A binder for this site must cover nonpolar patches on a helical surface while accommodating the acidic and basic side chains around them. The target is a SiaC family regulatory phosphoprotein domain-containing protein from Cytophagales, possibly one domain of it, and the starting design is a 91-residue minibinder. All structures and binding outcomes here come from computation, not experiment.

Target sequence: MNNFKYNNESNEASPQIYLDVLSGKCSITGNSYIENARQFYKPVLSWINDYAQIGSTHQQTLKWDIKLYYINSTSKKTLVVILKKLSSYQNKGGKVSINWHCSPQDNDLLEEITLMAEASNMTINILDI

Starting design: DDEEEDEALFKRMLKILLAMMESDDEDADDRYIWELLKVIREFRRRNGGSGSGSGSGNDVNVDAGEKLRRILRVAARFSGNDELLEEVLAA

Changes are always to the binder and are made to the current lead, initially the starting design.

## Design 1

Glutamate 22 to alanine and arginine 77 to aspartate replace two salt-bridging residues: Glu22 pairs with target Lys84, and Arg77 with target Asp108 and Glu112. Swapped into the current lead, they leave predicted binding about the same, and neither is kept. Ala22 hydrogen-bonds to Lys84 through its backbone, while Asp77 sits near the like-charged Glu112. These salt bridges appear dispensable here.

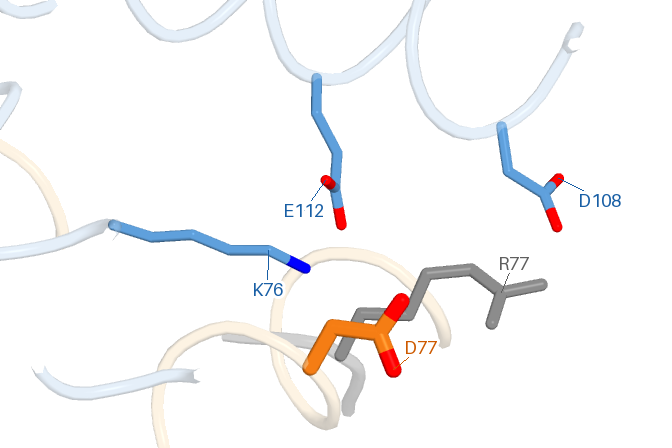
Arginine 77 to aspartate near target Lys76, Asp108 and Glu112, with the old side chain gray, the new one orange and target residues blue. In every panel, a dashed line is a polar contact in that particular model; some don't hold up in repeat predictions, and the text doesn't count them.

## Design 2

Leucine 14 to histidine and leucine 18 to methionine alter the first helix, where Leu14 grazes target Leu115 and Glu118, and Leu18 rests on target Ala119. This form is predicted to grip the target far less tightly. No reliable pose emerges; disturbed nonpolar packing is plausible, but neither change can be singled out.

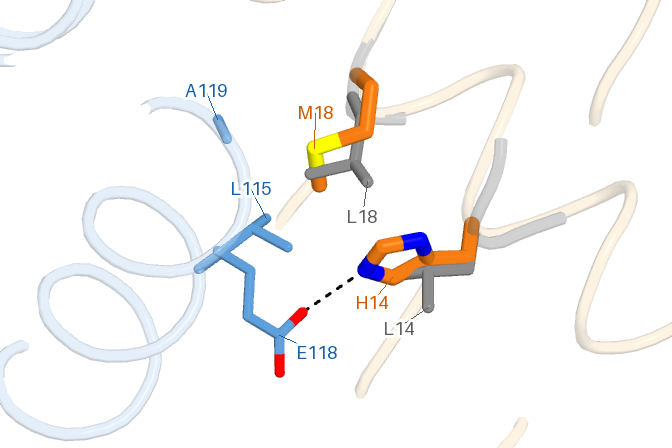
Leucine 14 to histidine and leucine 18 to methionine, with target Leu115, Glu118 and Ala119.

## Design 3

Arginine 73 to glutamate affects salt bridges to target Asp108 and Glu111, and glycine 80 to alanine a loop residue brushing target Ser73. Following these changes, the binder is expected to bind more weakly. Its placement is uncertain, though Glu73 may be repelled by the acids that arginine paired with.

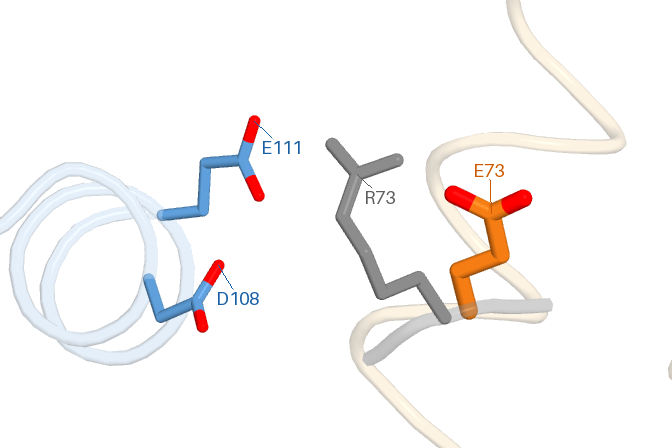
Arginine 73 to glutamate, with target Asp108 and Glu111.

## Design 4

Next come leucine 17 to threonine, at a light contact with target Leu115, and leucine 18 to aspartate, against target Ala119. Predicted binding worsens sharply. The model finds no dependable arrangement, perhaps because burying a carboxylate against alanine costs hydration and returns little.

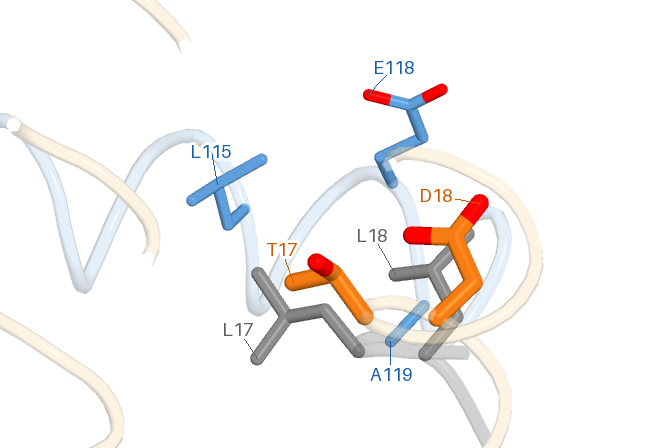
Leucine 17 to threonine and leucine 18 to aspartate, laid onto the earlier pose, with target Leu115, Glu118 and Ala119.

## Design 5

Leucine 17 to methionine revisits the contact with target Leu115, while arginine 77 to alanine removes the side chain bridging to target Asp108 and Glu112. Placed in the current lead, the pair impairs predicted binding. The pose is unresolved, and since design 1 tolerates Asp77, lost salt bridges alone are an unlikely explanation.

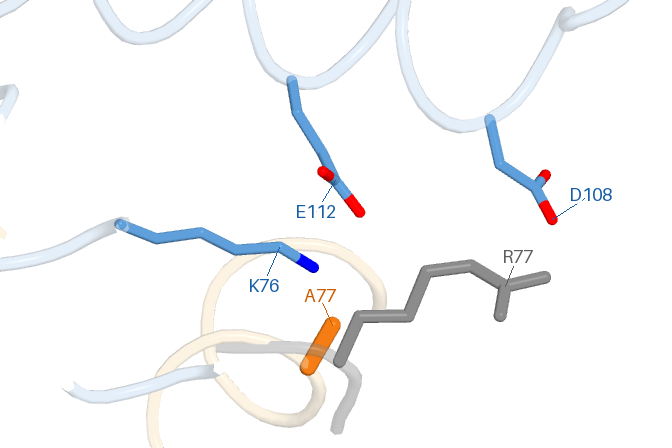
Arginine 77 to alanine, with target Lys76, Asp108 and Glu112.

## Design 6

Leucine 14 to phenylalanine enlarges a residue skimming target Leu115 and Glu118; serine 23 to proline alters a loop lightly touching target Lys77. This version has a weaker predicted grip. Without a trustworthy pose, crowding by the ring and backbone strain from proline both remain possible.

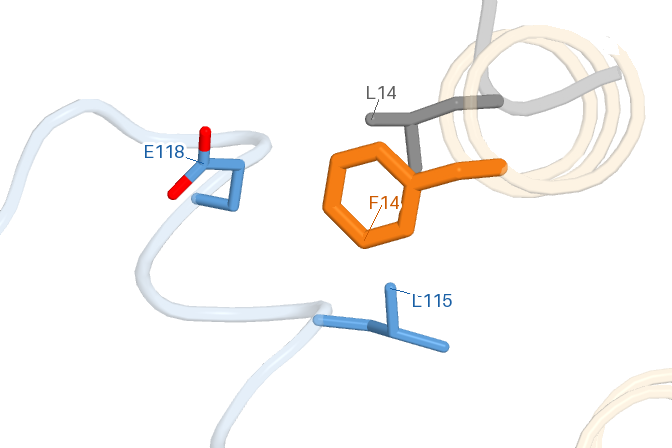
Leucine 14 to phenylalanine, with target Leu115 and Glu118.

## Design 7

Phenylalanine 10 to tyrosine adds a hydroxyl to a residue with no steady target contact, and leucine 18 to isoleucine reshapes the one on target Ala119. With both, the binder is predicted to bind far more strongly and becomes the current lead. Tyr10 hydrogen-bonds to target Glu118, Ile18 stays on Ala119, and binder Val74 gains packing on target Glu111. The hydroxyl plausibly anchors the first helix, although its effect is not isolated.

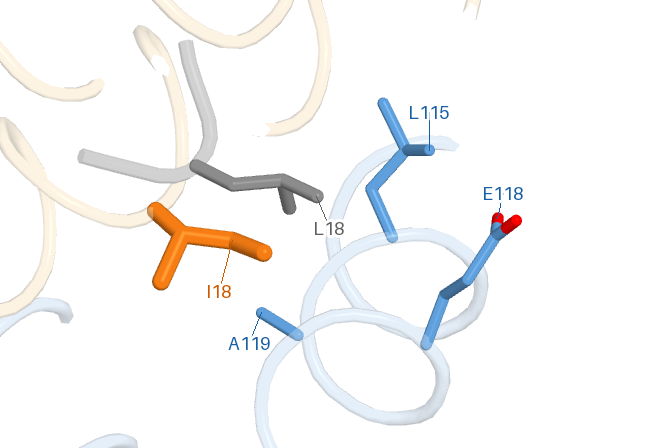
Leucine 18 to isoleucine, with target Leu115, Glu118 and Ala119.

## Design 8

Isoleucine 18 to leucine restores the original residue facing target Ala119, and glycine 80 to serine alters the loop beside target Ser73. Predicted binding improves, making this the current lead. Leu18 now packs on target Lys84, while Ser80 has no steady partner. Binder Met21 moves from target Met116 to Lys77, binder Glu22 trades target Lys84 for a backbone hydrogen bond to Arg38, and binder Arg77 hydrogen-bonds to the backbone of target Asp108. This resettling may explain the gain, which also suggests that Ile18 was not essential to design 7.

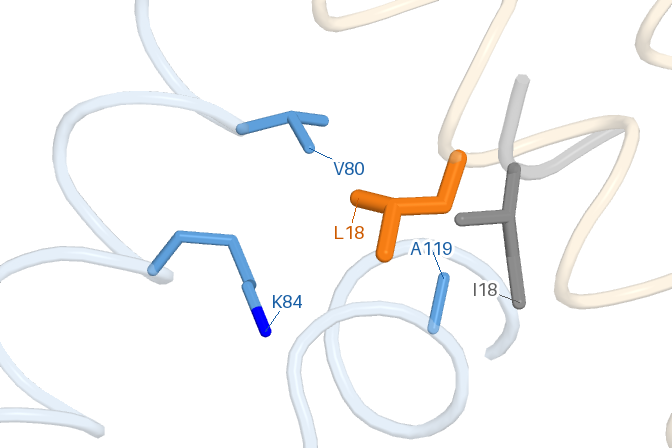
Isoleucine 18 to leucine, with target Val80, Lys84 and Ala119.

## Design 9

Serine 80 to histidine and aspartate 82 to proline, in the loop and fourth helix respectively, replace residues without steady target contacts. Introduced into the current lead, they greatly impair predicted binding. His80 packs on target Ser73 and Pro82 makes no lasting contact, but binder Arg77 loses its bonds to target Glu112 and the Asp108 backbone. A distorted binder backbone may be responsible.

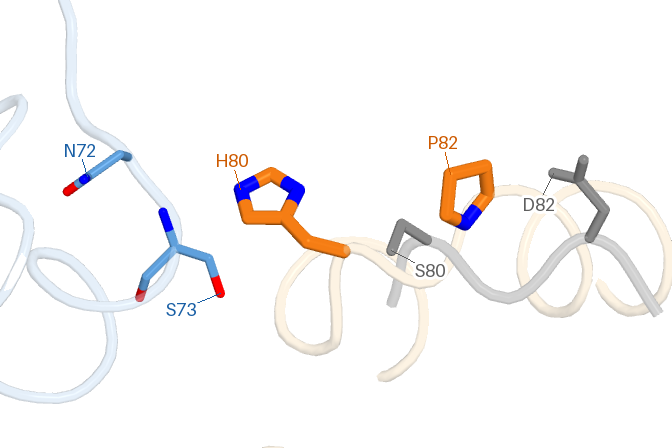
Serine 80 to histidine and aspartate 82 to proline, with target Asn72 and Ser73 and the old binder laid onto the new pose.

## Design 10

Leucine 14 to glutamate changes a residue lying against target Glu118, and glutamate 22 to arginine one whose backbone bonds to target Arg38. The resulting form is modelled as gripping much less tightly. Arg22 reaches target Lys84, Glu118 and Ala119, but Glu14 approaches the like-charged Glu118, and binder Tyr10 loses its hydrogen bond there. Repulsion at this anchor probably outweighs the added contacts.

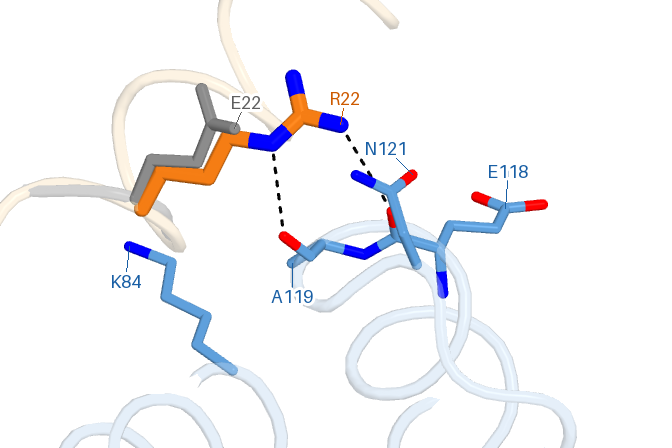
Glutamate 22 to arginine, with target Lys84, Glu118 and Ala119 and the old binder laid onto the new pose.

## Design 11

Glutamate 26 to proline affects a second-helix residue grazing target Lys77; glycine 49 to alanine lies in a loop with no steady contact. Afterwards, the binder is expected to bind more weakly. Neither new residue engages the target, and binder Phe78 exchanges target Ser73 for Glu112. The contacts offer no clear cause.

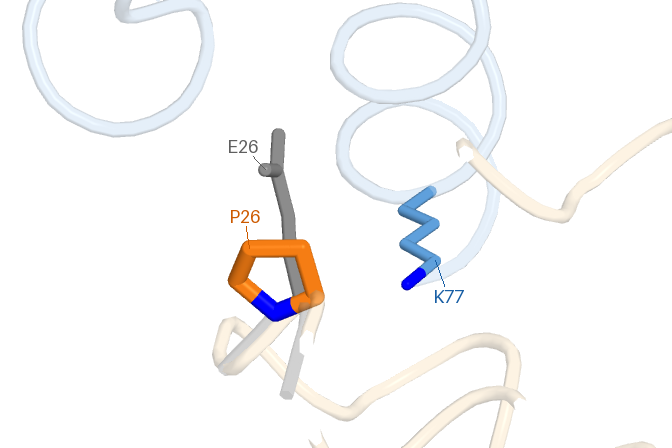
Glutamate 26 to proline, with target Lys77.

## Design 12

In the third helix, alanine 64 to serine falls outside the interface, while isoleucine 71 to valine shortens a side chain on target Leu115. Computed binding worsens. Val71 still reaches Leu115, but binder Arg77 loses its hydrogen bond to the target Asp108 backbone, and binder Phe78 leaves target Ser73. Looser packing or a less stable helix could account for this.

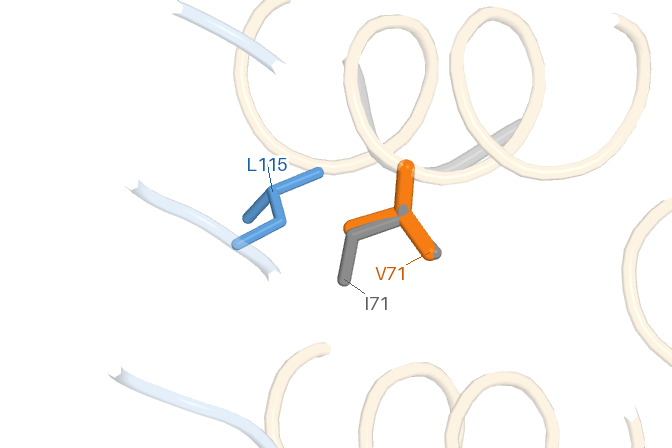
Isoleucine 71 to valine, with target Leu115.

## Design 13

Arginine 46 to glutamine and serine 80 to histidine involve no steady target contacts. Swapped into the current lead, they scarcely alter predicted binding and are not retained. Neither new residue finds a partner. The tolerance of His80 here points toward Pro82 as the liability in design 9.

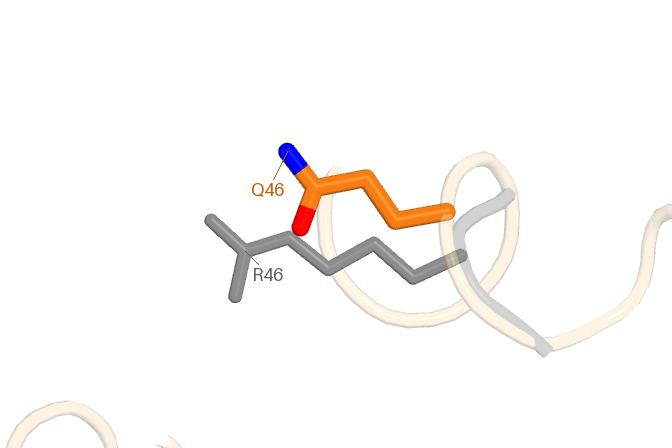
Arginine 46 to glutamine, with no target residue close enough to draw.

## Design 14

Leucine 18 to glutamine alters the packing on target Lys84, and arginine 77 to isoleucine removes salt bridges to target Asp108, Glu111 and Glu112. This form is predicted to hold the target far less tightly. The pose shifts: Ile77 meets target Leu115, Gln18 disengages, and binder Tyr10, Leu14 and Leu17 lose their contacts with target Glu118 or Leu115. As in design 4, a polar residue at position 18 may unseat the first helix, though Ile77 could contribute.

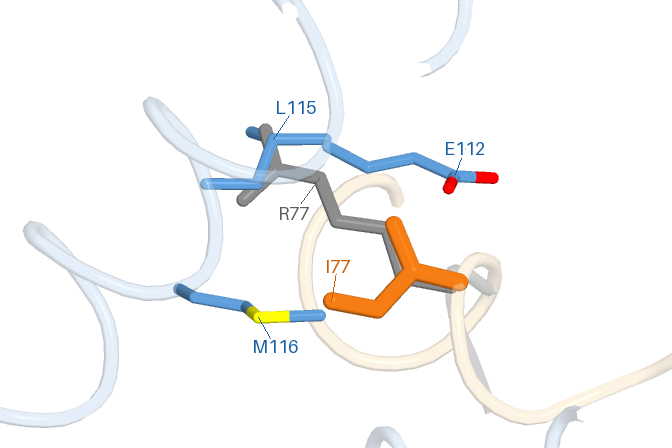
Arginine 77 to isoleucine, with target Glu112, Leu115 and Met116 and the old binder laid onto the new pose.

## Design 15

Tryptophan 34 to glutamine and valine 60 to proline concern helical residues that do not engage the target. Following these changes, predicted binding is about as strong as before, and the current lead stands. Both positions remain outside the interface, which probably explains the tolerance.

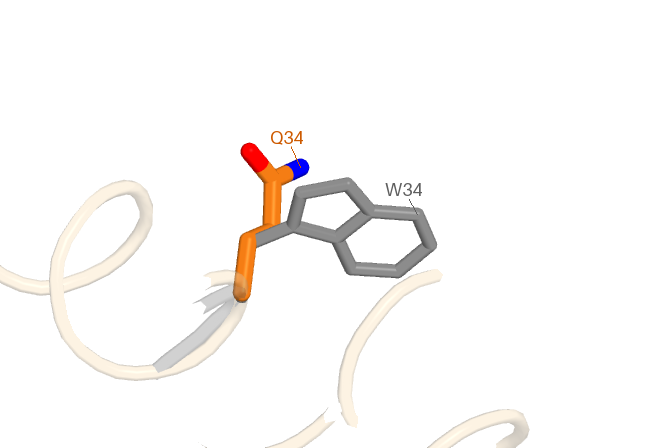
Tryptophan 34 to glutamine, with no target residue within drawing range.

## Design 16

Serine 23 to threonine modifies a loop residue brushing target Arg38 and Lys77, and glycine 51 to alanine one without a partner. Predicted binding holds, and the changes are set aside. Thr23 hydrogen-bonds to Lys77 through its backbone, apparently adding little.

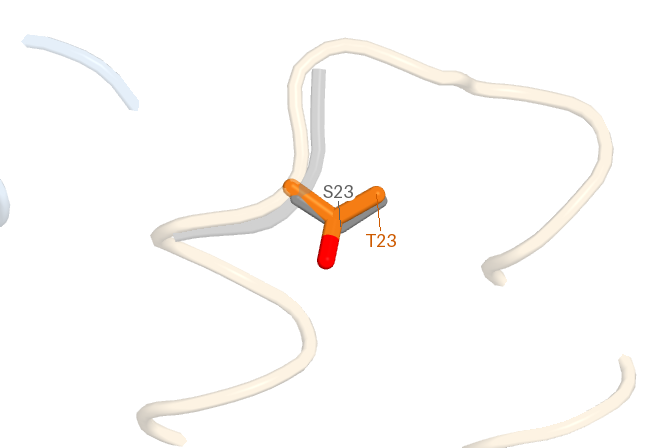
Serine 23 to threonine, with no target residue near enough to show.

## Design 17

Glutamate 22 to glutamine neutralizes the residue whose backbone bonds to target Arg38, while alanine 28 to glutamate adds charge off the interface. The pair leaves modelled binding essentially unchanged and is not adopted. Gln22 preserves the backbone bond, which needs no side-chain charge.

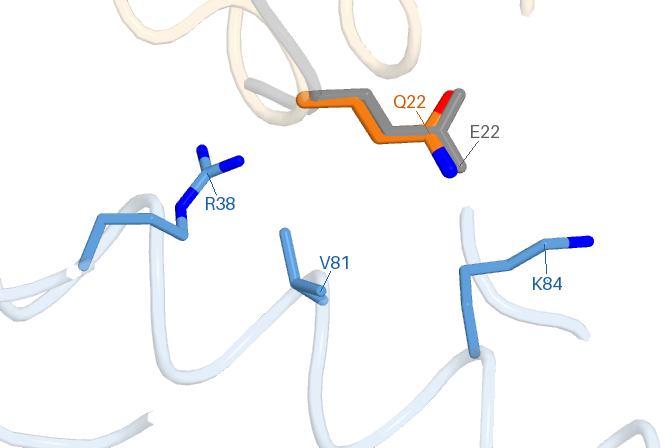
Glutamate 22 to glutamine, with target Arg38, Val81 and Lys84.

## Design 18

Leucine 14 to isoleucine reshapes the residue on target Glu118, and phenylalanine 78 to tyrosine extends the ring against target Ser73, Lys76 and Lys77. This form is predicted to grip about as tightly, so the current lead remains. Both residues keep their contacts, and Ile14 adds target Ala119, suggesting that conservative replacements fit here.

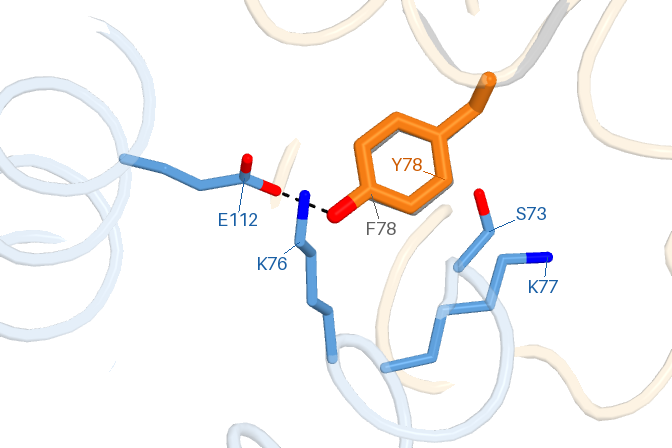
Phenylalanine 78 to tyrosine, with target Ser73, Lys76, Lys77 and Glu112.

## Final design and target preferences

Design 8 is the best overall, differing from the start only by phenylalanine 10 to tyrosine and glycine 80 to serine. Its interface is confidently modelled, and its predicted binding is far stronger than the starting design's.

Final sequence: DDEEEDEALYKRMLKILLAMMESDDEDADDRYIWELLKVIREFRRRNGGSGSGSGSGNDVNVDAGEKLRRILRVAARFSSNDELLEEVLAA

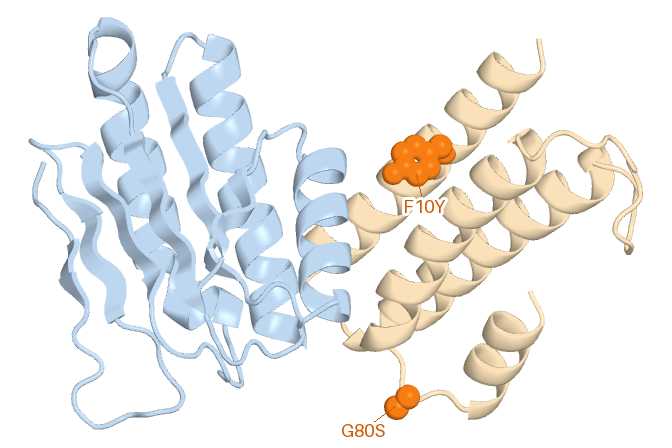
The final complex, with the target pale blue, the binder pale orange and side chains that differ from the start as orange spheres.

The predictions favor an interface carried by the binder's first and third helices. On the first, they favor Tyr10 hydrogen-bonded to target Glu118, with branched nonpolar residues, leucine or isoleucine, at positions 14 and 18. Binder Leu17 covers target Leu115, and binder Met21 lies on target Lys77 and Val80.

On the third helix, binder Ile71 and Val74 pack on target Leu115, and an aromatic residue at position 78 lies along target Ser73, Lys76 and Lys77. Binder Arg73 and Arg77 complement the target's acidic patch of Asp108, Glu111 and Glu112, although Arg77 is replaceable in one setting. Binder position 22 needs no negative charge.

The predictions disfavor polar residues at binder position 18, acids at 14 or 73, and proline at 23, 26 or 82. Because every design pairs two changes, these preferences remain inferences.